# Shaping a nanobody against Imm1

The target is the immunity protein Imm1 from Actinomycetes.

Target sequence: MSREPVLRATSESGDVILDPSEDALFMMFEDLEAGDSTYLIVESLTDATGQTYAQSARNDDGTYIVEYRDGRPDRHFGADAQDMRTAHSLIAGWACEIPGWREDVTWRPVSF

Starting nanobody, numbered sequentially along the chain: QVQLQESGGGLEQPGGSLRLSCATSGVTSGIKTIGWYRQAPGKQRELVATFNEGGITNYADFVEGRFTISRDNAKNTVYLQMNGLRPEDTAVYYCHALKLTRIRGLKKDYWGQGTQVTVSS

Predicted complex (target, then binder):
């Protein structure tokens, strides 16, 4: 039986990575750090509504916006990560379901 | 940015029908999903129906085949046909778009003002 992908990572370059590993996500963050890309988004393909995803972008000061949405627009949370490795840890934790990503930073609701 | 304007709400009897319209204007490129949410007094806003960018529809379970989402791209309008209305469908219905921003590429929500649907008991 074929296995359907459950995650899709995309970046500004238009590259698409299905079911990205921690290392694949790290390479995408390296592109942000180097200025070769401006954002990355990882979305759940098992949520047909399109409302389950995480995203990150690098700020001019070297910090990173990190956000995730938990199935609904009113469940959208954000944090500023102080560096690339922290932002990667949060996105990879969300994507690969590694315990600790929720507790490692203070998440705040993001107004729409 | 994108602007969303709903119309078509009103008062109906149980079993009745309404068609809601959402006119879109402004910068519409980058829309990943567009559709309808609703909010009854004292409750959280909940999904009703959406299109994704590939034209795939998704409906909340409570719709039970009674509502149909459609679009007319020539008119930049998304519709919600609501049949078999029940008193529990009473809510403010909001058009919603989830769209990539051009500058940062992050997804952002855009909401209309809402249109009231009331189904009498």
């Amino acid at each position: 039986m074929s296995r359907e992908p459950v995650l899709r990572a995309t970046s500004e370059s238009g590259d698409v990575i299905l079911d990205p590993s921690e290392d694949a996500l790290f390479m995408m963050f390296e592109d942000l750090e180097a200025g070769d890309s401006t954002y990355l988004i990882v979305e759940s393909l098992t949520d047909a509504t399109g409302q389950t995803y995480a995203q990150s972008a690098r700020n001019d000061d070297g910090t990173y916006i990190v956000e995730y949405r938990d199935g609904r627009p009113d469940r959208h949370f954000g944090a500023d990560a102080q560096d690339m490795r922290t932002a990667h840890s949060l996105i990879a934790g969300w994507a690969c379901e590694i315990p600790g990503w929720r507790e490692d930073v203070t998440w705040r609701p993001v107004s729409f | 940015q994108v602007q969303l304007q709903e119309s078509g709400g009103g008062l109906e009897q149980p079993g009745g029908s309404l068609r809601l319209s959402c006119a879109t204007s402004g910068v519409t490129s980058g829309i990943k999903t567009i559709g309808w949410y609703r909010q009854a007094p004292g409750k959280q806003r909940e999904l009703v129906a959406t299109f994704n960018e590939g034209g795939i529809t998704n409906y909340a379970d409570f719709v039970e085949g009674r509502f149909t989402i459609s679009r007319d791209n020539a008119k930049n309008t998304v519709y919600l046909q609501m049949n078999g209305l029940r008193p529990e469908d009473t809510a403010v219905y909001y058009c919603h778009a989830l769209k990539l921003t051009r500058i940062r590429g992050l997804k952002k929500d855009y909401w209309g003002q809402g249109t009231q649907v009331t189904v009498s008991s």

Every structure and binding change here is a computational prediction, not a measurement.

## CDR3 and the target's strands

The first mutant is N58D+G105M+D109K. Binder N58 grazes target A48 and T49, G105 grazes target Y39 and I41, and D109 forms a salt bridge with target R69 while resting against F112. When these replacements enter the starting design, predicted binding declines. No reliable pose emerges, but a lysine facing target R69 would plausibly turn attraction into repulsion.

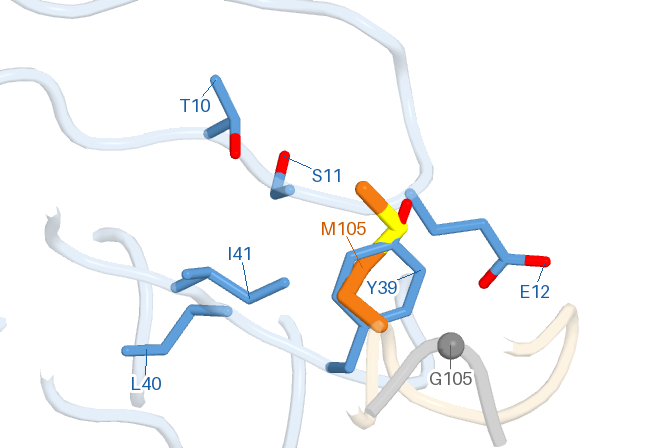
G105M is overlaid on the earlier pose near target Y39 and I41, with the old side chain gray, the new one orange and target residues blue. These views use one predicted model apiece and draw its polar contacts as dashes; some don't hold up in repeat predictions, and the text doesn't count them.

L106F changes a leucine lying against target Q55, S56, A57 and I65. Its computed effect on binding is unfavorable. The model cannot place this mutant confidently; perhaps the rigid ring fits poorly where leucine sits.

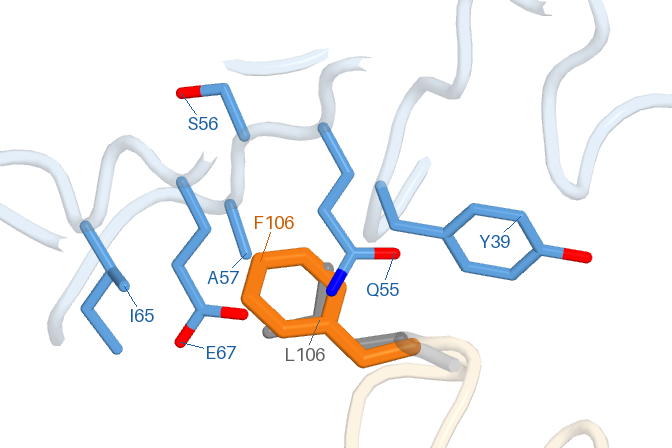
L106F is shown with target Q55, S56, A57 and I65.

In L98F+L100Y+D109K, the original residues respectively touch target Y53, skim Y39 and I41, and engage R69 and F112. The modelled grip loosens sharply. With no dependable pose, the charge reversal and both added rings all remain suspects.

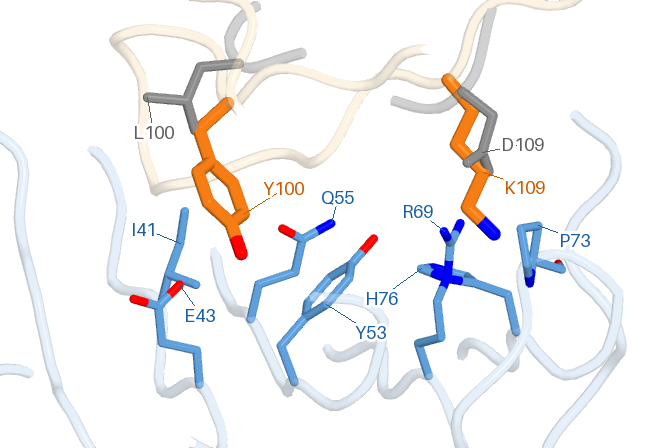
D109K and L100Y are overlaid on the earlier pose near target I41, Y53 and R69.

R104G removes an arginine that only brushes target T38, Y39 and I65. The predicted result is a large gain, and this mutant becomes the running best. Glycine still brushes target T38 and Y39, so contacts do not explain the gain. Shedding a long, charged side chain with little to hold may let the loop settle.

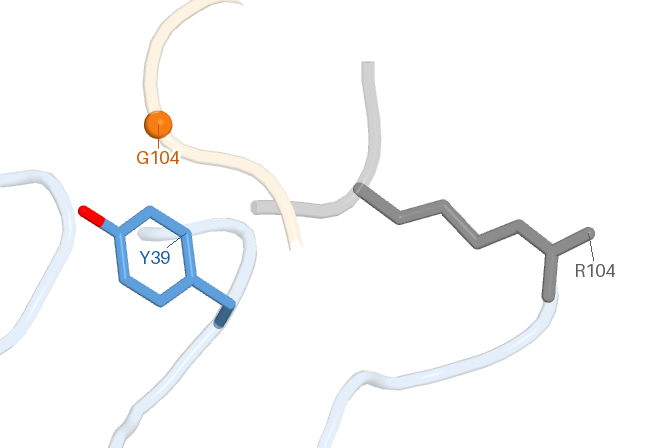
R104G appears beside target Y39, with the old binder overlaid on the new pose.

L98F+G104L+L106I alters residues that respectively meet target Y53, graze T38 and Y39, and cover Q55, S56 and A57. In the model it looks like a much worse binder than the running best. Its placement is uncertain, though renewed bulk at binder 104 or branching near the backbone at 106 could disturb the loop.

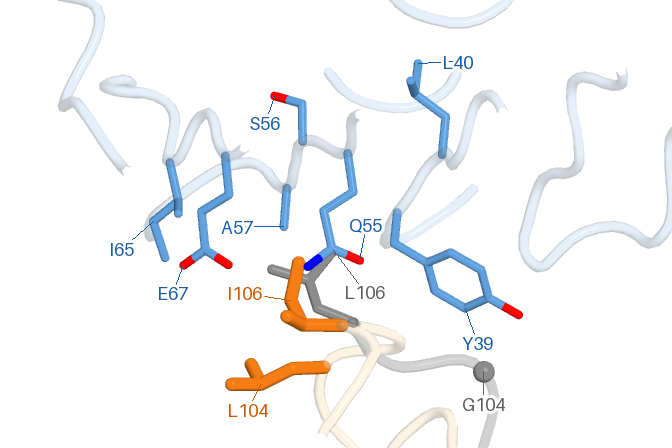
L106I and G104L are shown with target Y39, Q55, A57 and I65.

L98F+K107R+D109F replaces the partners of target Y53, R69 and F112. Among them, binder K107 lies against target I41 and Y53, pairs with E43 and makes a backbone hydrogen bond to Q55. With these replacements, predicted binding falls steeply. No trustworthy pose results, and losing the salt bridge to target R69 is only one possible cause.

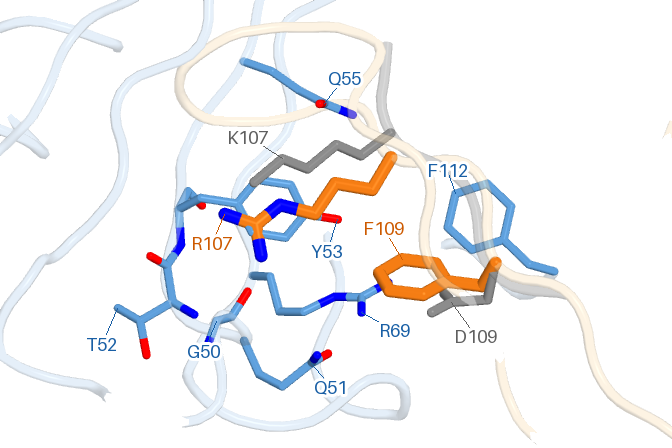
K107R and D109F are overlaid on the earlier pose near target Y53, R69 and F112.

K107L changes that lysine alone, the partner of target I41, E43, Y53 and Q55. The computed effect is favorable, and the replacement is carried forward. Leucine keeps the packing on target I41 and Y53 and the backbone bond to Q55. Binder K32 takes over the salt bridge to target E43, although near the like-charged R8, and binder L47 now meets target T49. Position 107 probably needs a hydrocarbon surface more than a charge.

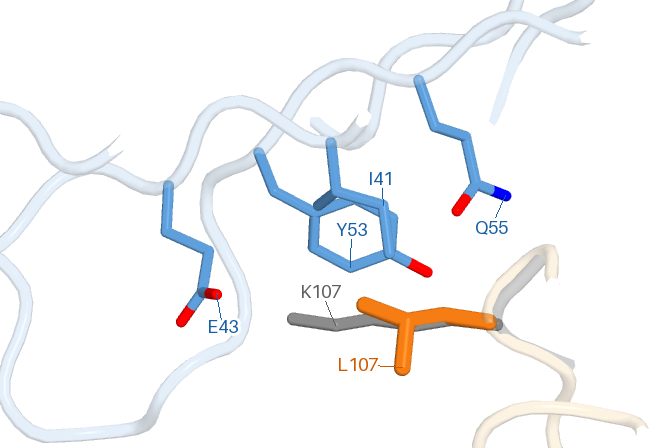
K107L is shown with target I41, E43, Y53 and Q55.

L106F+L107Q+D109M replaces both leucines covering the target's strands around I41, Y53 and A57, plus the aspartate paired with target R69. The predicted grip loosens greatly. No pose is convincing, but the mutant plausibly sacrifices nonpolar fit and charge pairing together.

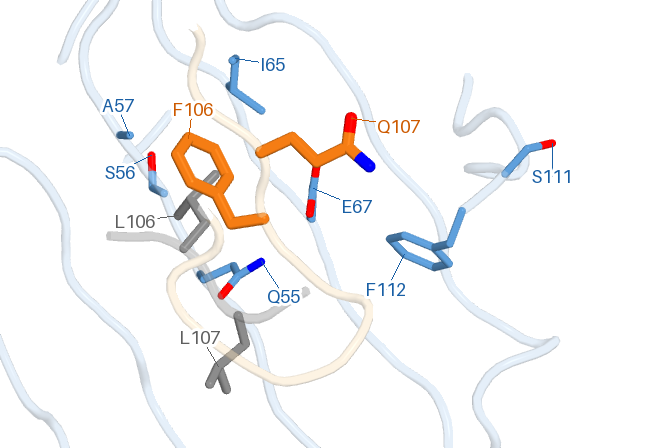
L106F and L107Q are shown with target Q55, A57, I65 and F112.

## The target's loops around Y39 and T49

G105R adds a side chain where glycine skims target Y39 and I41. The computed result is a loss relative to the running best. Arginine rests against target Y39, but binder N58 loses its packing on target A48, and binder E53 leaves the like-charged target E43. These mixed changes give no clear explanation; the loop may need glycine's flexibility.

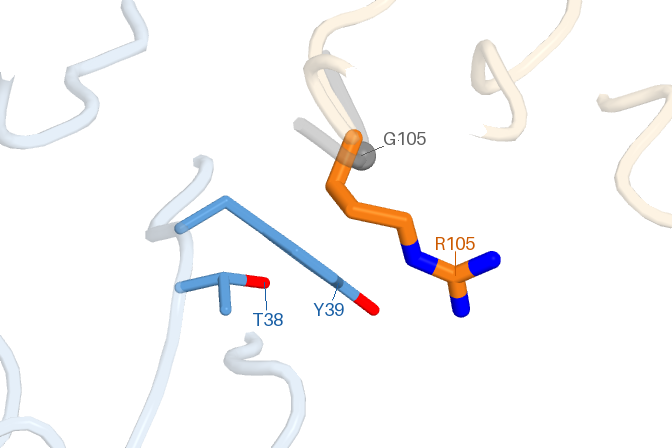
G105R is shown with target T38 and Y39.

T33Y replaces a CDR1 threonine that hydrogen-bonds to target Q51. The prediction makes it look like a worse binder than the running best. Tyrosine lies against target T49 and G50 instead, while binder E53 loses both its salt bridge to target R8 and its proximity to E43. The ring may nudge neighboring CDR2 out of position.

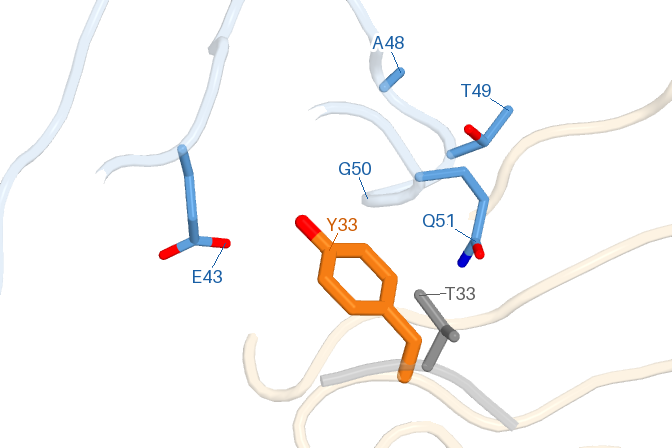
T33Y is shown with target T49, G50 and Q51.

N58V changes a CDR2 asparagine that now sits against target A48 and T49. When it enters the running best, predicted binding improves, and it is kept. Valine retains the contact with target A48, and binder N52 gains a hydrogen bond to that alanine's backbone. A compact nonpolar side chain may seat CDR2 better on this loop.

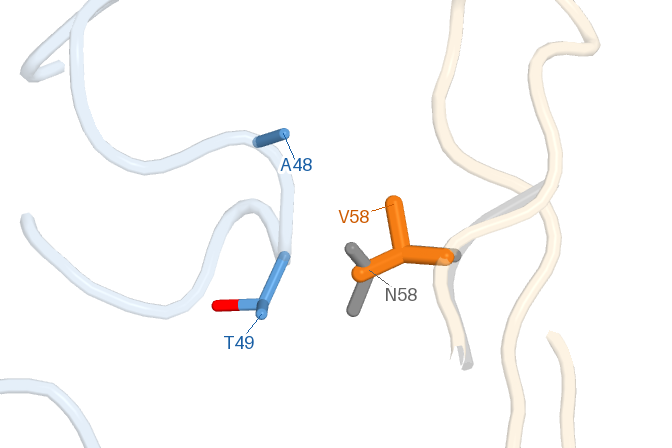
N58V is shown with target A48 and T49.

## The surface from E43 to R69 and its edges

In K32R+L98Q+G105W, the original lysine pairs with target E43 near R8, the leucine touches target Y53, and the glycine grazes target Y39 and I41. The computed effect is strongly unfavorable. Arginine keeps the salt bridge, glutamine hydrogen-bonds to target Q51 and Y53, and tryptophan covers target T38 and Y39. Binder K108 reaches target F112, while binder T33 loses its bond to target Q51. The new contacts may not repay lost nonpolar packing and loop flexibility.

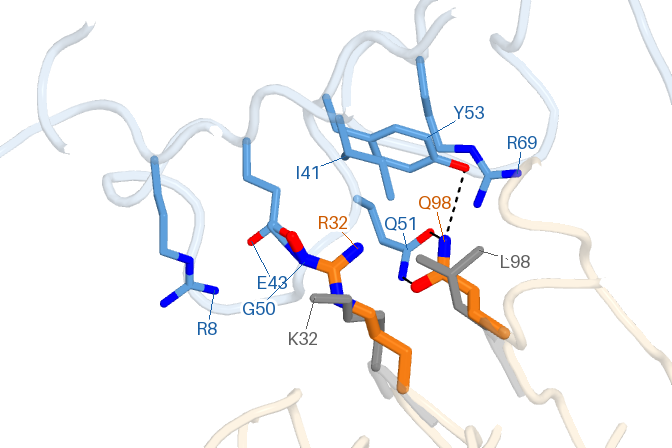
L98Q and K32R are shown with target R8, E43, Q51 and Y53.

L106Q puts an amide where leucine meets target Q55, S56, A57 and I65. The modelled grip loosens markedly. Glutamine keeps only target Q55 and A57. Together with L106F, this suggests that the site selects for both nonpolar character and shape.

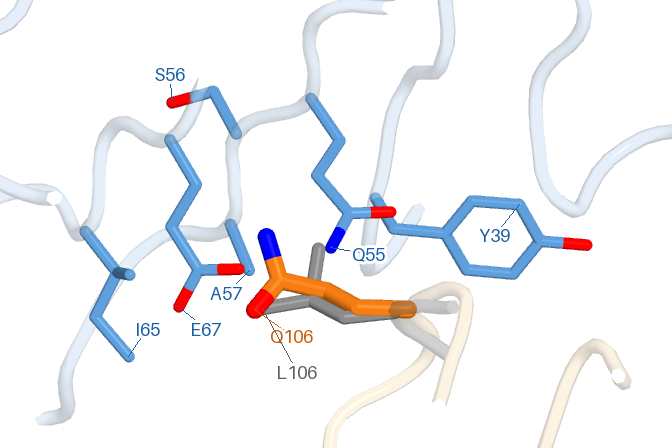
L106Q is shown with target Q55, S56, A57 and I65.

L98F+L100Y+L107D replaces leucines lying respectively against target Y53, against Y39, and against I41 and Y53. The predicted result is a large loss relative to the running best. The pose is unresolved, but aspartate would probably be costly on a nonpolar patch near the acidic target E43.

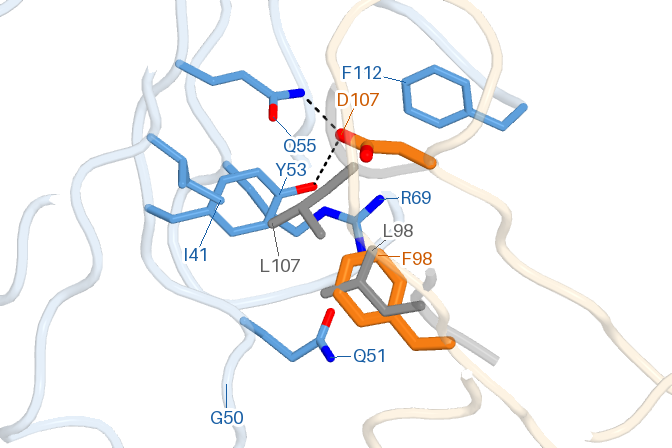
L107D and L98F are shown with target I41, Y53 and Q55.

T33A trims the threonine bonded to target Q51. In the model it looks like neither a better nor a worse binder, so the running best keeps threonine. Alanine only grazes target T49 and Q51, and binder V58 replaces binder L47 against target T49. The hydrogen bond seems dispensable, which points to bulk as the trouble with T33Y.

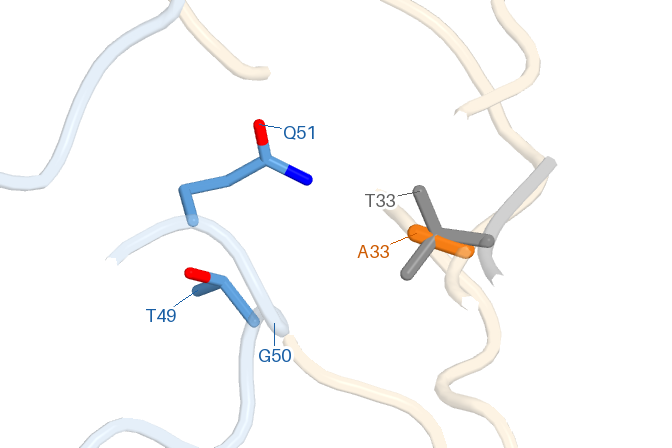
T33A is shown with target T49, G50 and Q51.

V58G+L107I+D109Y alters the binder's contacts with target A48, with I41, Y53 and Q55, and with R69 and F112. When these replacements enter the running best, predicted binding drops sharply. The model finds no firm placement. Lost valine packing, altered branching and the missing salt bridge could each contribute.

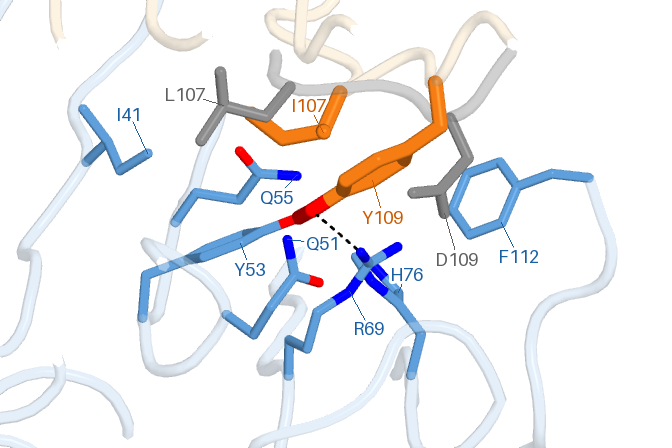
L107I and D109Y are shown with target I41, Y53, R69 and F112.

In K32R+L100Q+G104P, the original lysine pairs with target E43 near R8, the leucine rests on target Y39, and the glycine skims target T38, Y39 and A57. The computed effect is favorable, and all three are kept. Arginine retains the salt bridge and adds packing against target E43, still near R8. Glutamine hydrogen-bonds to target Y39 and touches I41. Proline meets target A57, makes a backbone hydrogen bond to T38 and may stiffen the loop. No mutant isolates which replacement helps.

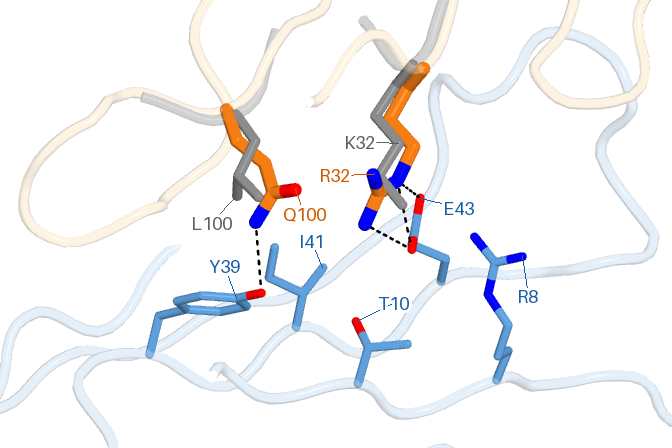
K32R and L100Q are shown with target R8, Y39, I41 and E43.

## The whole interface

The best design overall carries K32R+N58V+L100Q+R104P+K107L. Its interface is confidently modelled, and it is predicted to bind far better than the start.

Final sequence: QVQLQESGGGLEQPGGSLRLSCATSGVTSGIRTIGWYRQAPGKQRELVATFNEGGITVYADFVEGRFTISRDNAKNTVYLQMNGLRPEDTAVYYCHALKQTRIPGLLKDYWGQGTQVTVSS

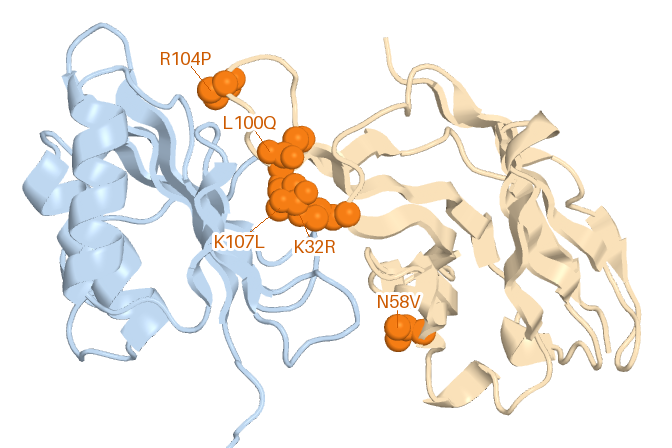
The final complex shows the target in pale blue and the binder in pale orange, with side chains that differ from the start as orange spheres.

The predictions favor a nonpolar CDR3 core on the target's strands: binder L106 against target A57 and I65, binder L107 against target I41 and Y53, and binder L98 against target Y53. Beside it, binder D109 pairs with target R69, while framework Y37 and W111 cover target P73. Every mutant changing binder 98 or 109 fares worse, although neither is changed alone.

Around that core, the predictions favor glycine or proline at binder 104, glycine at 105, valine at 58 and a small residue at 33. Binder R32 and Q100 suit target E43 and Y39, at least alongside binder P104. The changes to avoid are an aromatic or polar side chain at binder 106, bulk at 33 or 105 and, less certainly, glutamine or aspartate at 107 and loss of the negative charge at 109.